Client: The target is a PP2C family protein-serine/threonine phosphatase from Pseudomonadota: MATERIRECLVQWLNGDGRDAPTGELRHAMEVCVDSANRAIYEASHANAQYAGMGTTLVVAAFRQDRLVLGHIGDSRCYRLRDGALQQITRDHSWLQEQIDAGLLTPEAAAVSGFRNLVTRAMGVEPTAALEVNEFQVQ

The starting minibinder is: MLKIKVSEKDGAIITQYGGKDEFIFKASSSDPNFSAAAIVIVEDDDKYKVITVENSKAYKEEELKELLN

Predicted structure:
């Protein structure tokens, strides 16, 4: 199971070699753990028709000290409430988000568009995960 | 030293840092072909807590703000 694999990988690192490691190594550990799980899903989906076409969107976070290391793939999300303002701090890997990024739709128009919003990245779809990792200061 | 509180409400993971920030993690997808997961790891004293959710309920923005109360 992808979540169990990622959880075990990250917790093992945090309790071992990563206990005192800087945040940049935590980012790398997150990428490694997610990519390992991604490859396992990808290989299973290509070896077994039961799993064909399956995939998972993911948001994974590690809070340590006053830092958040936030990885995501797909349109699972993280929101932050700060000073009364609720803000999505992940950027969806989705078709509508790509249209917005390209200047083809405004966010307002996309919200009422009626277009199907298909995910453009997910776990297990390609041989490597395209995990987006960002770091935030926690206040 | 600030301590992060972690809770789970209606399939969303909520973290609350002792300052200004609260975070909501939503494991959902608008694409019916995909499942969804959230994994949140926090340091608590000298241990790491891990909260996972799968296939969270879809929330409107107003509902997300209510979860933070």
């Amino acid at each position: 199971m992808a979540t169990e694999r990622i959880r075990e990988c990250l917790v093992q690192w945090l309790n071992g070699d990563g206990r005192d490691a800087p945040t940049g190594e935590l980012r790398h550990a997150m990428e490694v753990c997610v990519d390992s799980a991604n490859r396992a899903i990808y290989e299973a989906s290509h070896a077994n028709a039961q799993y064909a076409g399956m995939g998972t969107t993911l948001v994974v976070a590690a809070f340590r000290q006053d830092r958040l290391v936030l990885g995501h793939i797909g349109d699972s999300r993280c929101y932050r409430l700060r000073d009364g303002a609720l803000q999505q701090i992940t950027r969806d890997h989705s078709w509508l988000q790509e249209q917005i990024d390209a200047g083809l739709l405004t966010p307002e128009a996309a919200a009422v568009s009626g277009f199907r919003n298909l995910v453009t990245r997910a776990m297990g779809v390609e041989p490597t995960a395209a995990l987006e990792v960002n770091e935030f200061q926690v206040q | 030293m600030l301590k992060i509180k972690v809770s789970e409400k209606d399939g969303a993971i909520i973290t609350q840092y002792g300052g200004k920030d609260e975070f909501i993690f939503k494991a959902s997808s608008s694409d019916p072909n995909f499942s969804a997961a959230a994994i949140v790891i926090v340091e608590d004293d000298d241990k790491y807590k891990v909260i996972t959710v799968e296939n969270s309920k879809a929330y409107k923005e107003e509902e997300l703000k209510e979860l933070l109360n």

Consultant: Every structure and outcome here is computed; nothing rests on binding measurements.

Client: Binder Y48 rests against target L14. Assess whether Y48W damages binding.

Consultant: It doesn't; predicted binding is stable. W48 keeps L14, reaches target R64 and hydrogen-bonds to N15, but contacts lost elsewhere may offset that. The starting design remains the incumbent.

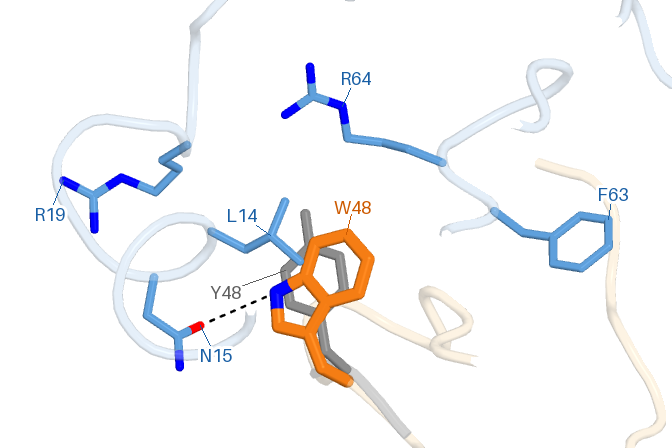
Y48W near target L14, N15 and R64, with the old side chain gray, the new one orange and target residues blue. Each close-up shows one of several predicted models, with close polar atoms joined by dashes; the description keeps to bonds found in a majority of the models.

Client: Binder loop residue F34 touches target G55, V119, A122 and V125, while A37 pairs backbones with target T57 and V59. Would F34T with A37H tighten or loosen the grip?

Consultant: Neither, the predictions suggest. T34 shifts to target T56 and T57, while H37 keeps the pairing and adds T3 and T56. Gains and losses may cancel.

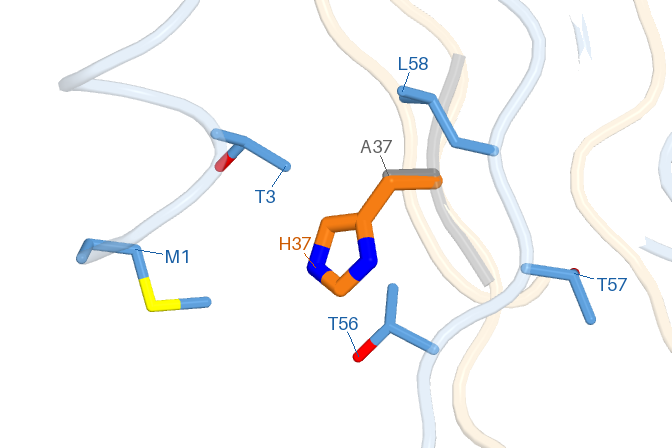
A37H near target T3, T56 and T57.

Client: Binder S30 hydrogen-bonds to target D75 and N117, and A37 pairs as before. Say what S30N with A37G does to the interaction.

Consultant: Nothing notable; it is predicted to hold. N30 retains only its backbone bond to target D75, so serine's extra bonds seem dispensable. G37 still pairs, which takes no side chain.

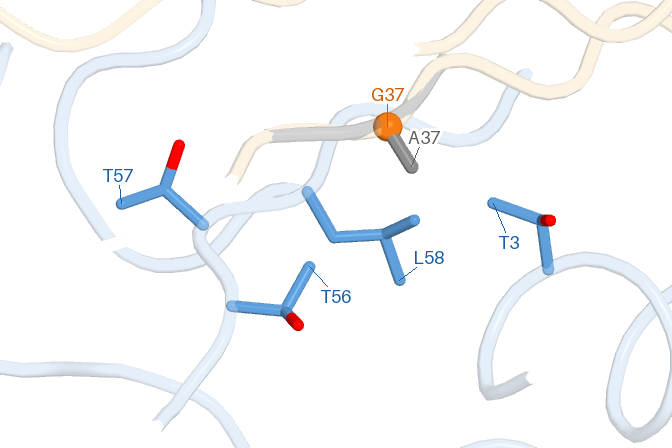
A37G near target T3, T56 and T57.

Client: The backbone of binder S28 bonds to target S76. Assume S28V is introduced. Is binding predicted to drop?

Consultant: No, it's predicted to stay level. V28 keeps that bond and adds one to target T57, though nearby loop bonds lapse. The hydroxyl appears unnecessary.

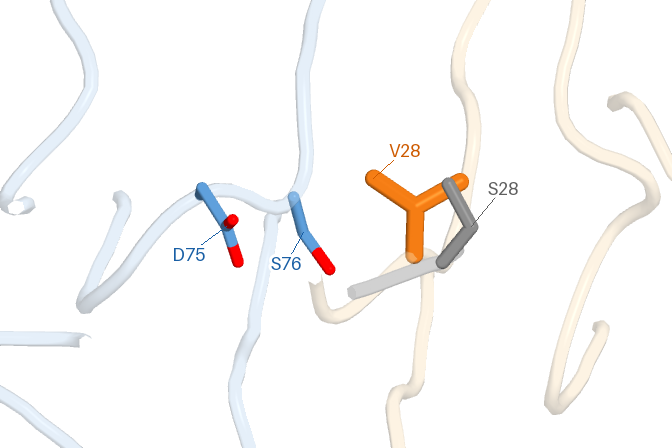
S28V near target D75 and S76.

Client: Binder Y17 touches target V138 and bonds to the Q65 backbone. True or false: Y17F would boost affinity.

Consultant: False; predicted affinity stays level. F17 loses the bond but lies against target F63 and V138, so ring packing probably suffices.

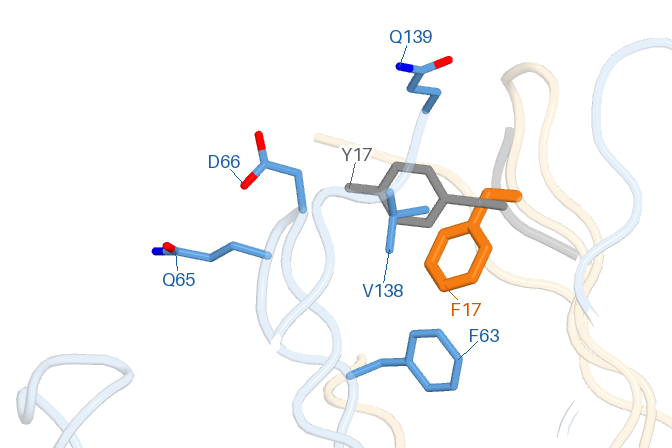
Y17F near target F63, Q65 and V138.

Client: K65, in the binder's helix, leans on target L86. Is the K65I mutant an improvement or a regression?

Consultant: Neither; it is computed to be on par. I65 also touches L86, which lysine's hydrocarbon stem presumably covers just as well.

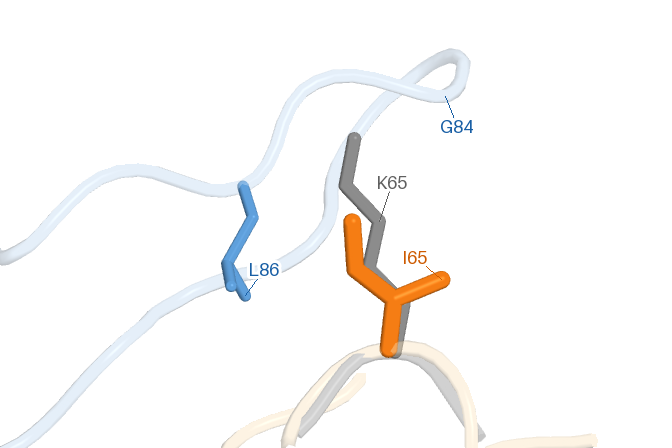
K65I near target G84 and L86.

Client: Binder G19 grazes target Q139. Binder S35 pairs with target G55 and T57, with further bonds to G55 and T56. Assess whether G19E with S35K damages binding.

Consultant: It doesn't; predicted binding improves, making this the incumbent. K35 keeps only the pairing, E19 gains a backbone bond to target Q139, and binder K20 forms a salt bridge with target D83. A better-seated loop could explain it, though neither swap is isolated.

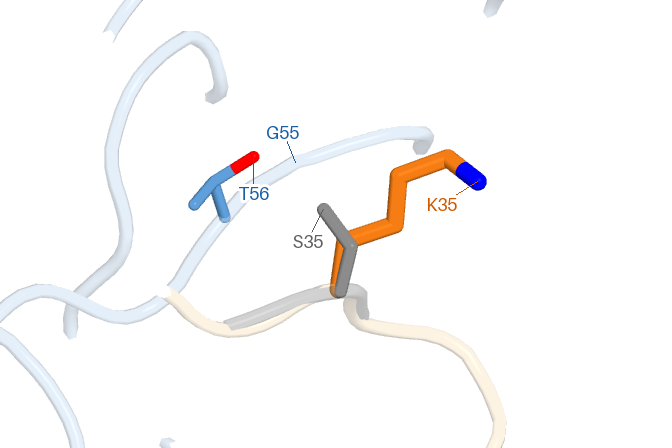
S35K near target G55 and T56.

Client: Binder Y17 now contacts target F63, R64, Q65 and V138. Would Y17W tighten or loosen the grip?

Consultant: Loosen it, by prediction. W17 keeps its bond to target Q65 but loses packing against R64 and Q65, and binder K20's salt bridge disappears. The larger ring probably fits less well than tyrosine or phenylalanine.

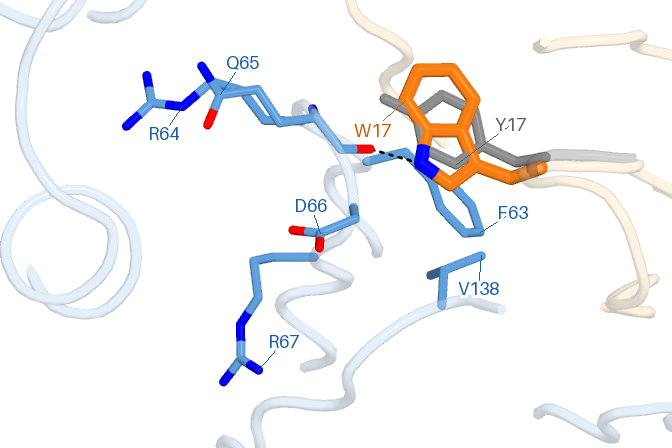
Y17W near target F63, R64, Q65 and V138.

Client: Binder E19 bonds to target Q139, K35 to target G55 and T57. Binder V40 touches target F63, and binder L64 target Y79 and L86. Say what E19K, K35A, V40K and L64E do together.

Consultant: They loosen the modelled interaction greatly. K19 and A35 keep their backbone bonds, but K40 puts charge against target F63, and E64 loses steady contact. Charging hydrophobic positions is the likeliest cause, though the swaps can't be separated.

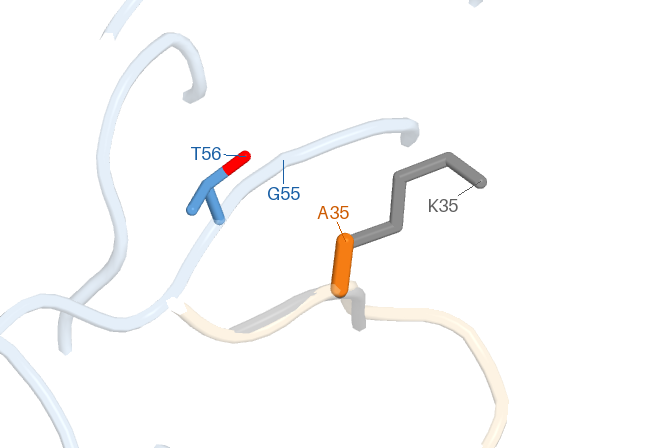
K35A near target G55 and T56.

Client: Binder strand residue A38 just brushes target V59. Assume A38W is introduced. Is binding predicted to drop?

Consultant: Yes, sharply. W38 presses on V59, while binder K20 loses its salt bridge and binder D31 its packing on target V119. There is probably too little room for tryptophan.

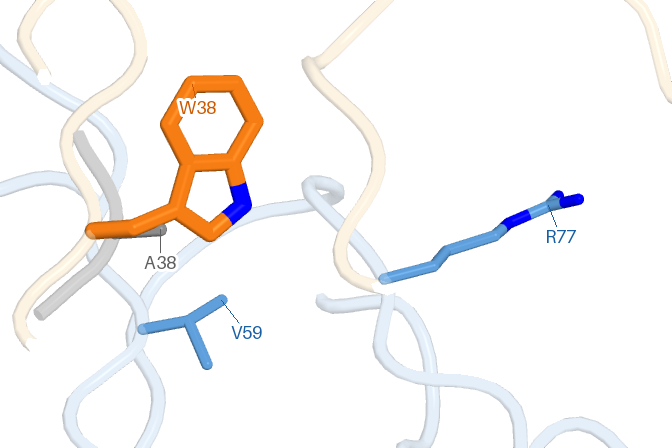
A38W near target V59 and R77.

Client: Binder E19 and E22 make backbone bonds to target Q139 and L81, respectively. True or false: E19G with E22Q would boost affinity.

Consultant: False; predicted affinity goes down. Q22 keeps its bond and packs against L81, but G19 loses its bond, and K20's salt bridge goes too. Flexible glycine may unsettle that loop, though E22Q could contribute.

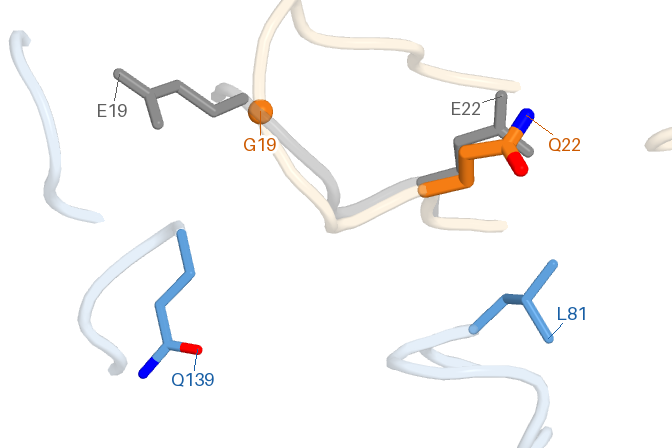
E22Q and E19G near target L81 and Q139.

Client: Binder K26 touches target Y79 and pairs backbones with R77, another positive residue. Is K26V an improvement or a regression?

Consultant: A predicted improvement, and the new incumbent. V26 keeps both contacts, and binder I24 joins it against target Y79. Valine suits strands and removes a like charge, both plausible reasons.

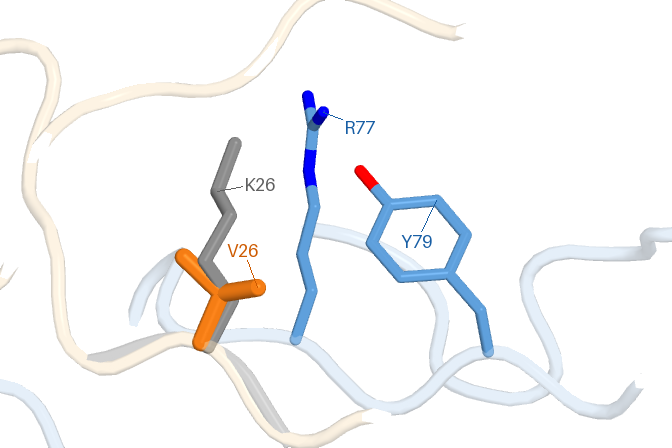
K26V near target R77 and Y79.

Client: Binder F34 now sits against target G55, T57 and A122. Assess whether F34Y damages binding.

Consultant: It doesn't; computed binding is stable. Y34 keeps those contacts and adds target V119, apparently too little to matter. The incumbent stays.

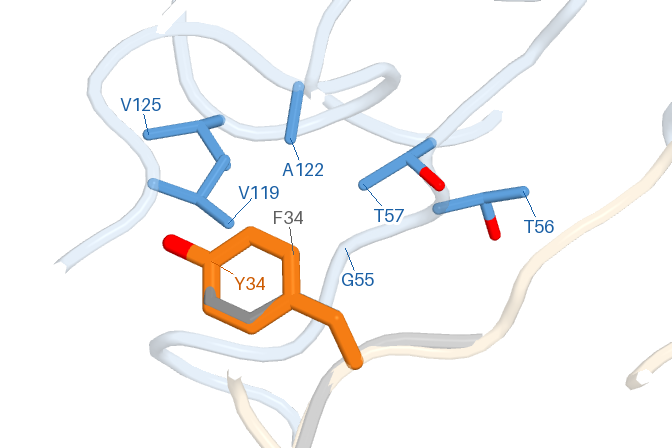
F34Y near target G55, T57, V119 and A122.

Client: Binder D21 forms a salt bridge with target R82, touches R80 and bonds to Q139. Binder S29 bonds to target D75. Would D21E with S29Y tighten or loosen the grip?

Consultant: Loosen it, according to the predictions. E21 keeps the salt bridge but loses backbone pairing with Q139, Y29 scarcely reaches D75, and binder Y17 sheds contacts. Either longer side chain could be disturbing its loop.

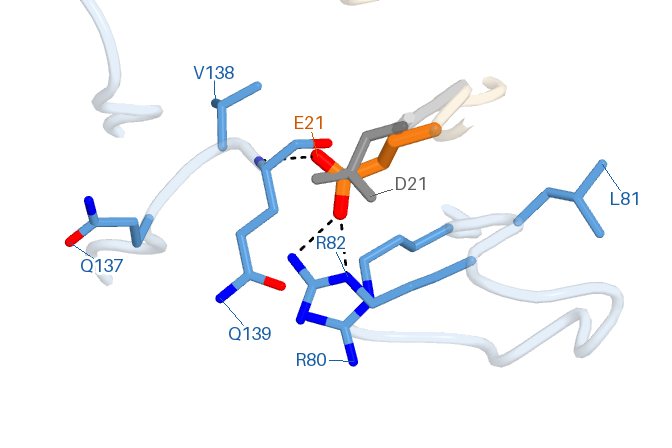
D21E near target R80, R82 and Q139.

Client: In the binder's loops, A27 grazes target S76, F34 touches target G55, T57 and A122, and N33 and A58 make no lasting contact. Say what A27P, N33G, F34Y and A58E do together.

Consultant: They tighten the predicted interaction, so this mutant becomes the incumbent. Y34 adds target M54 and V119, and binder D31 gains contacts with target L118 and V119. P27 and G33 hardly touch the target, and E58 stays clear. Since F34Y alone is neutral, proline and glycine may help by shaping the loop.

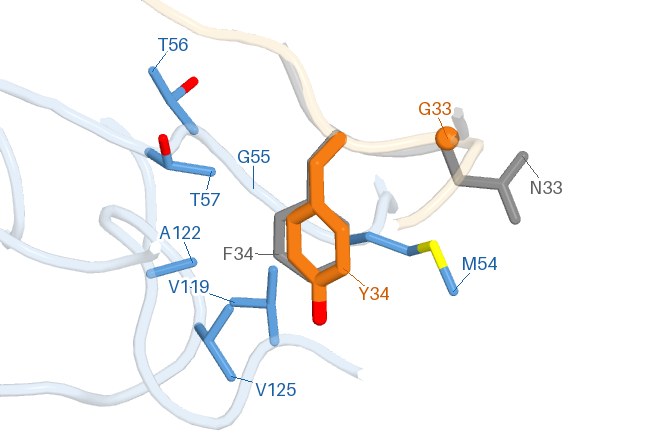
F34Y and N33G near target M54, G55, V119 and A122.

Client: Binder A37 still only pairs with target T57 and V59. Assume A37I is introduced. Is binding predicted to drop?

Consultant: No, it's predicted to stay level. I37 adds target T3, T56 and L58, while binder D31 and Y34 lose some packing. With glycine and histidine also tolerated, the backbone seems to matter most here.

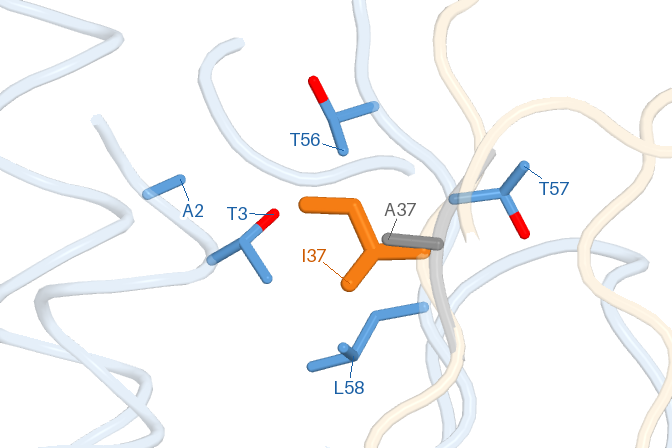
A37I near target T3, T56 and L58.

Client: Binder G18 skims target V138 and Q139, and binder K20 bonds to target D83 and Q139. Binder K35 pairs with target G55 and T57 and touches T56, while binder E61 grazes target L86. True or false: G18T, K20Y, K35Y and E61H together would boost affinity.

Consultant: False; predicted affinity falls steeply. Y35 adds target M54 and H61 packs against L86, but T18 loses contact, Y20 forfeits the salt bridge, and binder positions 19 and 20 lose their backbone bonds to Q139. Disruption of that loop probably dominates, though no single swap can be blamed.

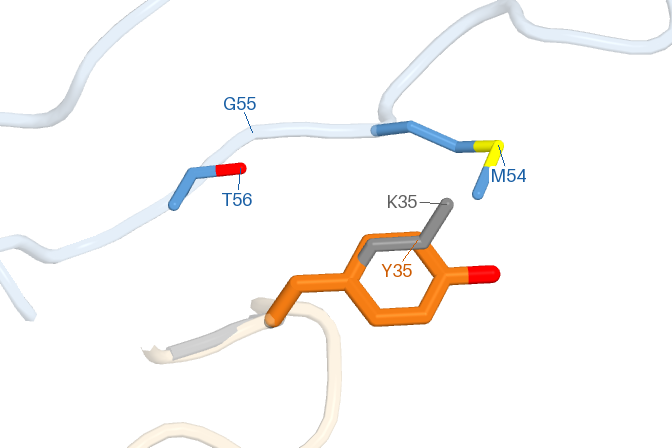
K35Y near target M54, G55 and T56.

Client: Binder D31 forms a salt bridge with target R116 and contacts L118 and V119. Binder Y48 touches target L14 and R64. Is D31N with Y48W an improvement or a regression?

Consultant: A predicted regression. W48 again adds a bond to target N15, while N31 keeps V119 but loses R116 and L118. Y48W is neutral in the starting design, so the lost charge is the likelier cause.

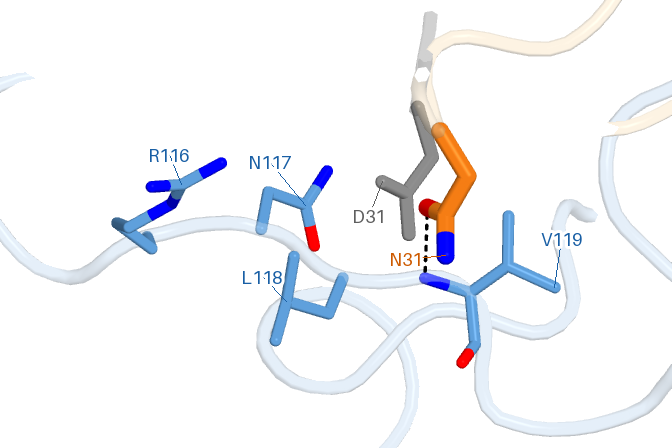
D31N near target R116, L118 and V119.

Client: Which design is best overall?

Consultant: The incumbent, carrying G19E, K26V, A27P, N33G, F34Y, S35K and A58E, is predicted to bind far better than the start: MLKIKVSEKDGAIITQYGEKDEFIFVPSSSDPGYKAAAIVIVEDDDKYKVITVENSKEYKEEELKELLN

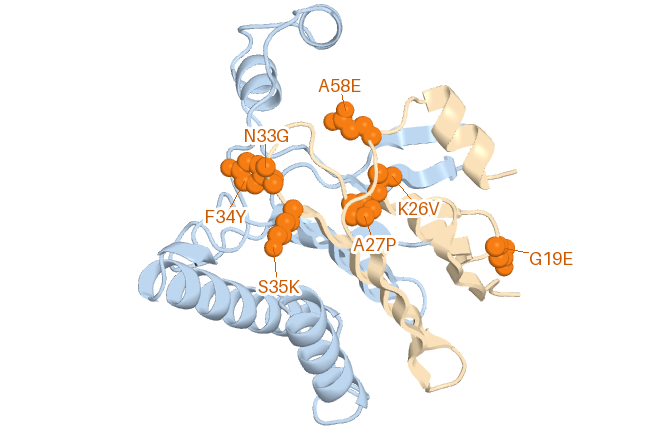
The final complex, with the target pale blue, the binder pale orange and changed side chains as orange spheres.

Client: What does this target want from a binder?

Consultant: The predictions favor backbone pairing along two edges: binder residues 22–26 with target R77–L81, and binder 35–43 with target G55–F63. Hydrophobic side chains accompany it: binder F23, F25, V40 and V42 around target F63, I39 and I41 against the target helix bearing I6 and L10, and L64 against target Y79 and L86.

They also favor tyrosine or phenylalanine at binder 17, valine over lysine at 26, and a small residue at 38. The preferred loops keep E19, P27, G33 and Y34, and match charges: binder K20, D21 and D31 to target D83, R82 and R116. Binder positions 28, 37, 48 and 65 look tolerant. Avoid tryptophan at 17 or 38, and be wary of charges at 40 and 64 or disturbing loop 18–21, although those cautions come from combined swaps. Extra contacts alone often bring no predicted gain.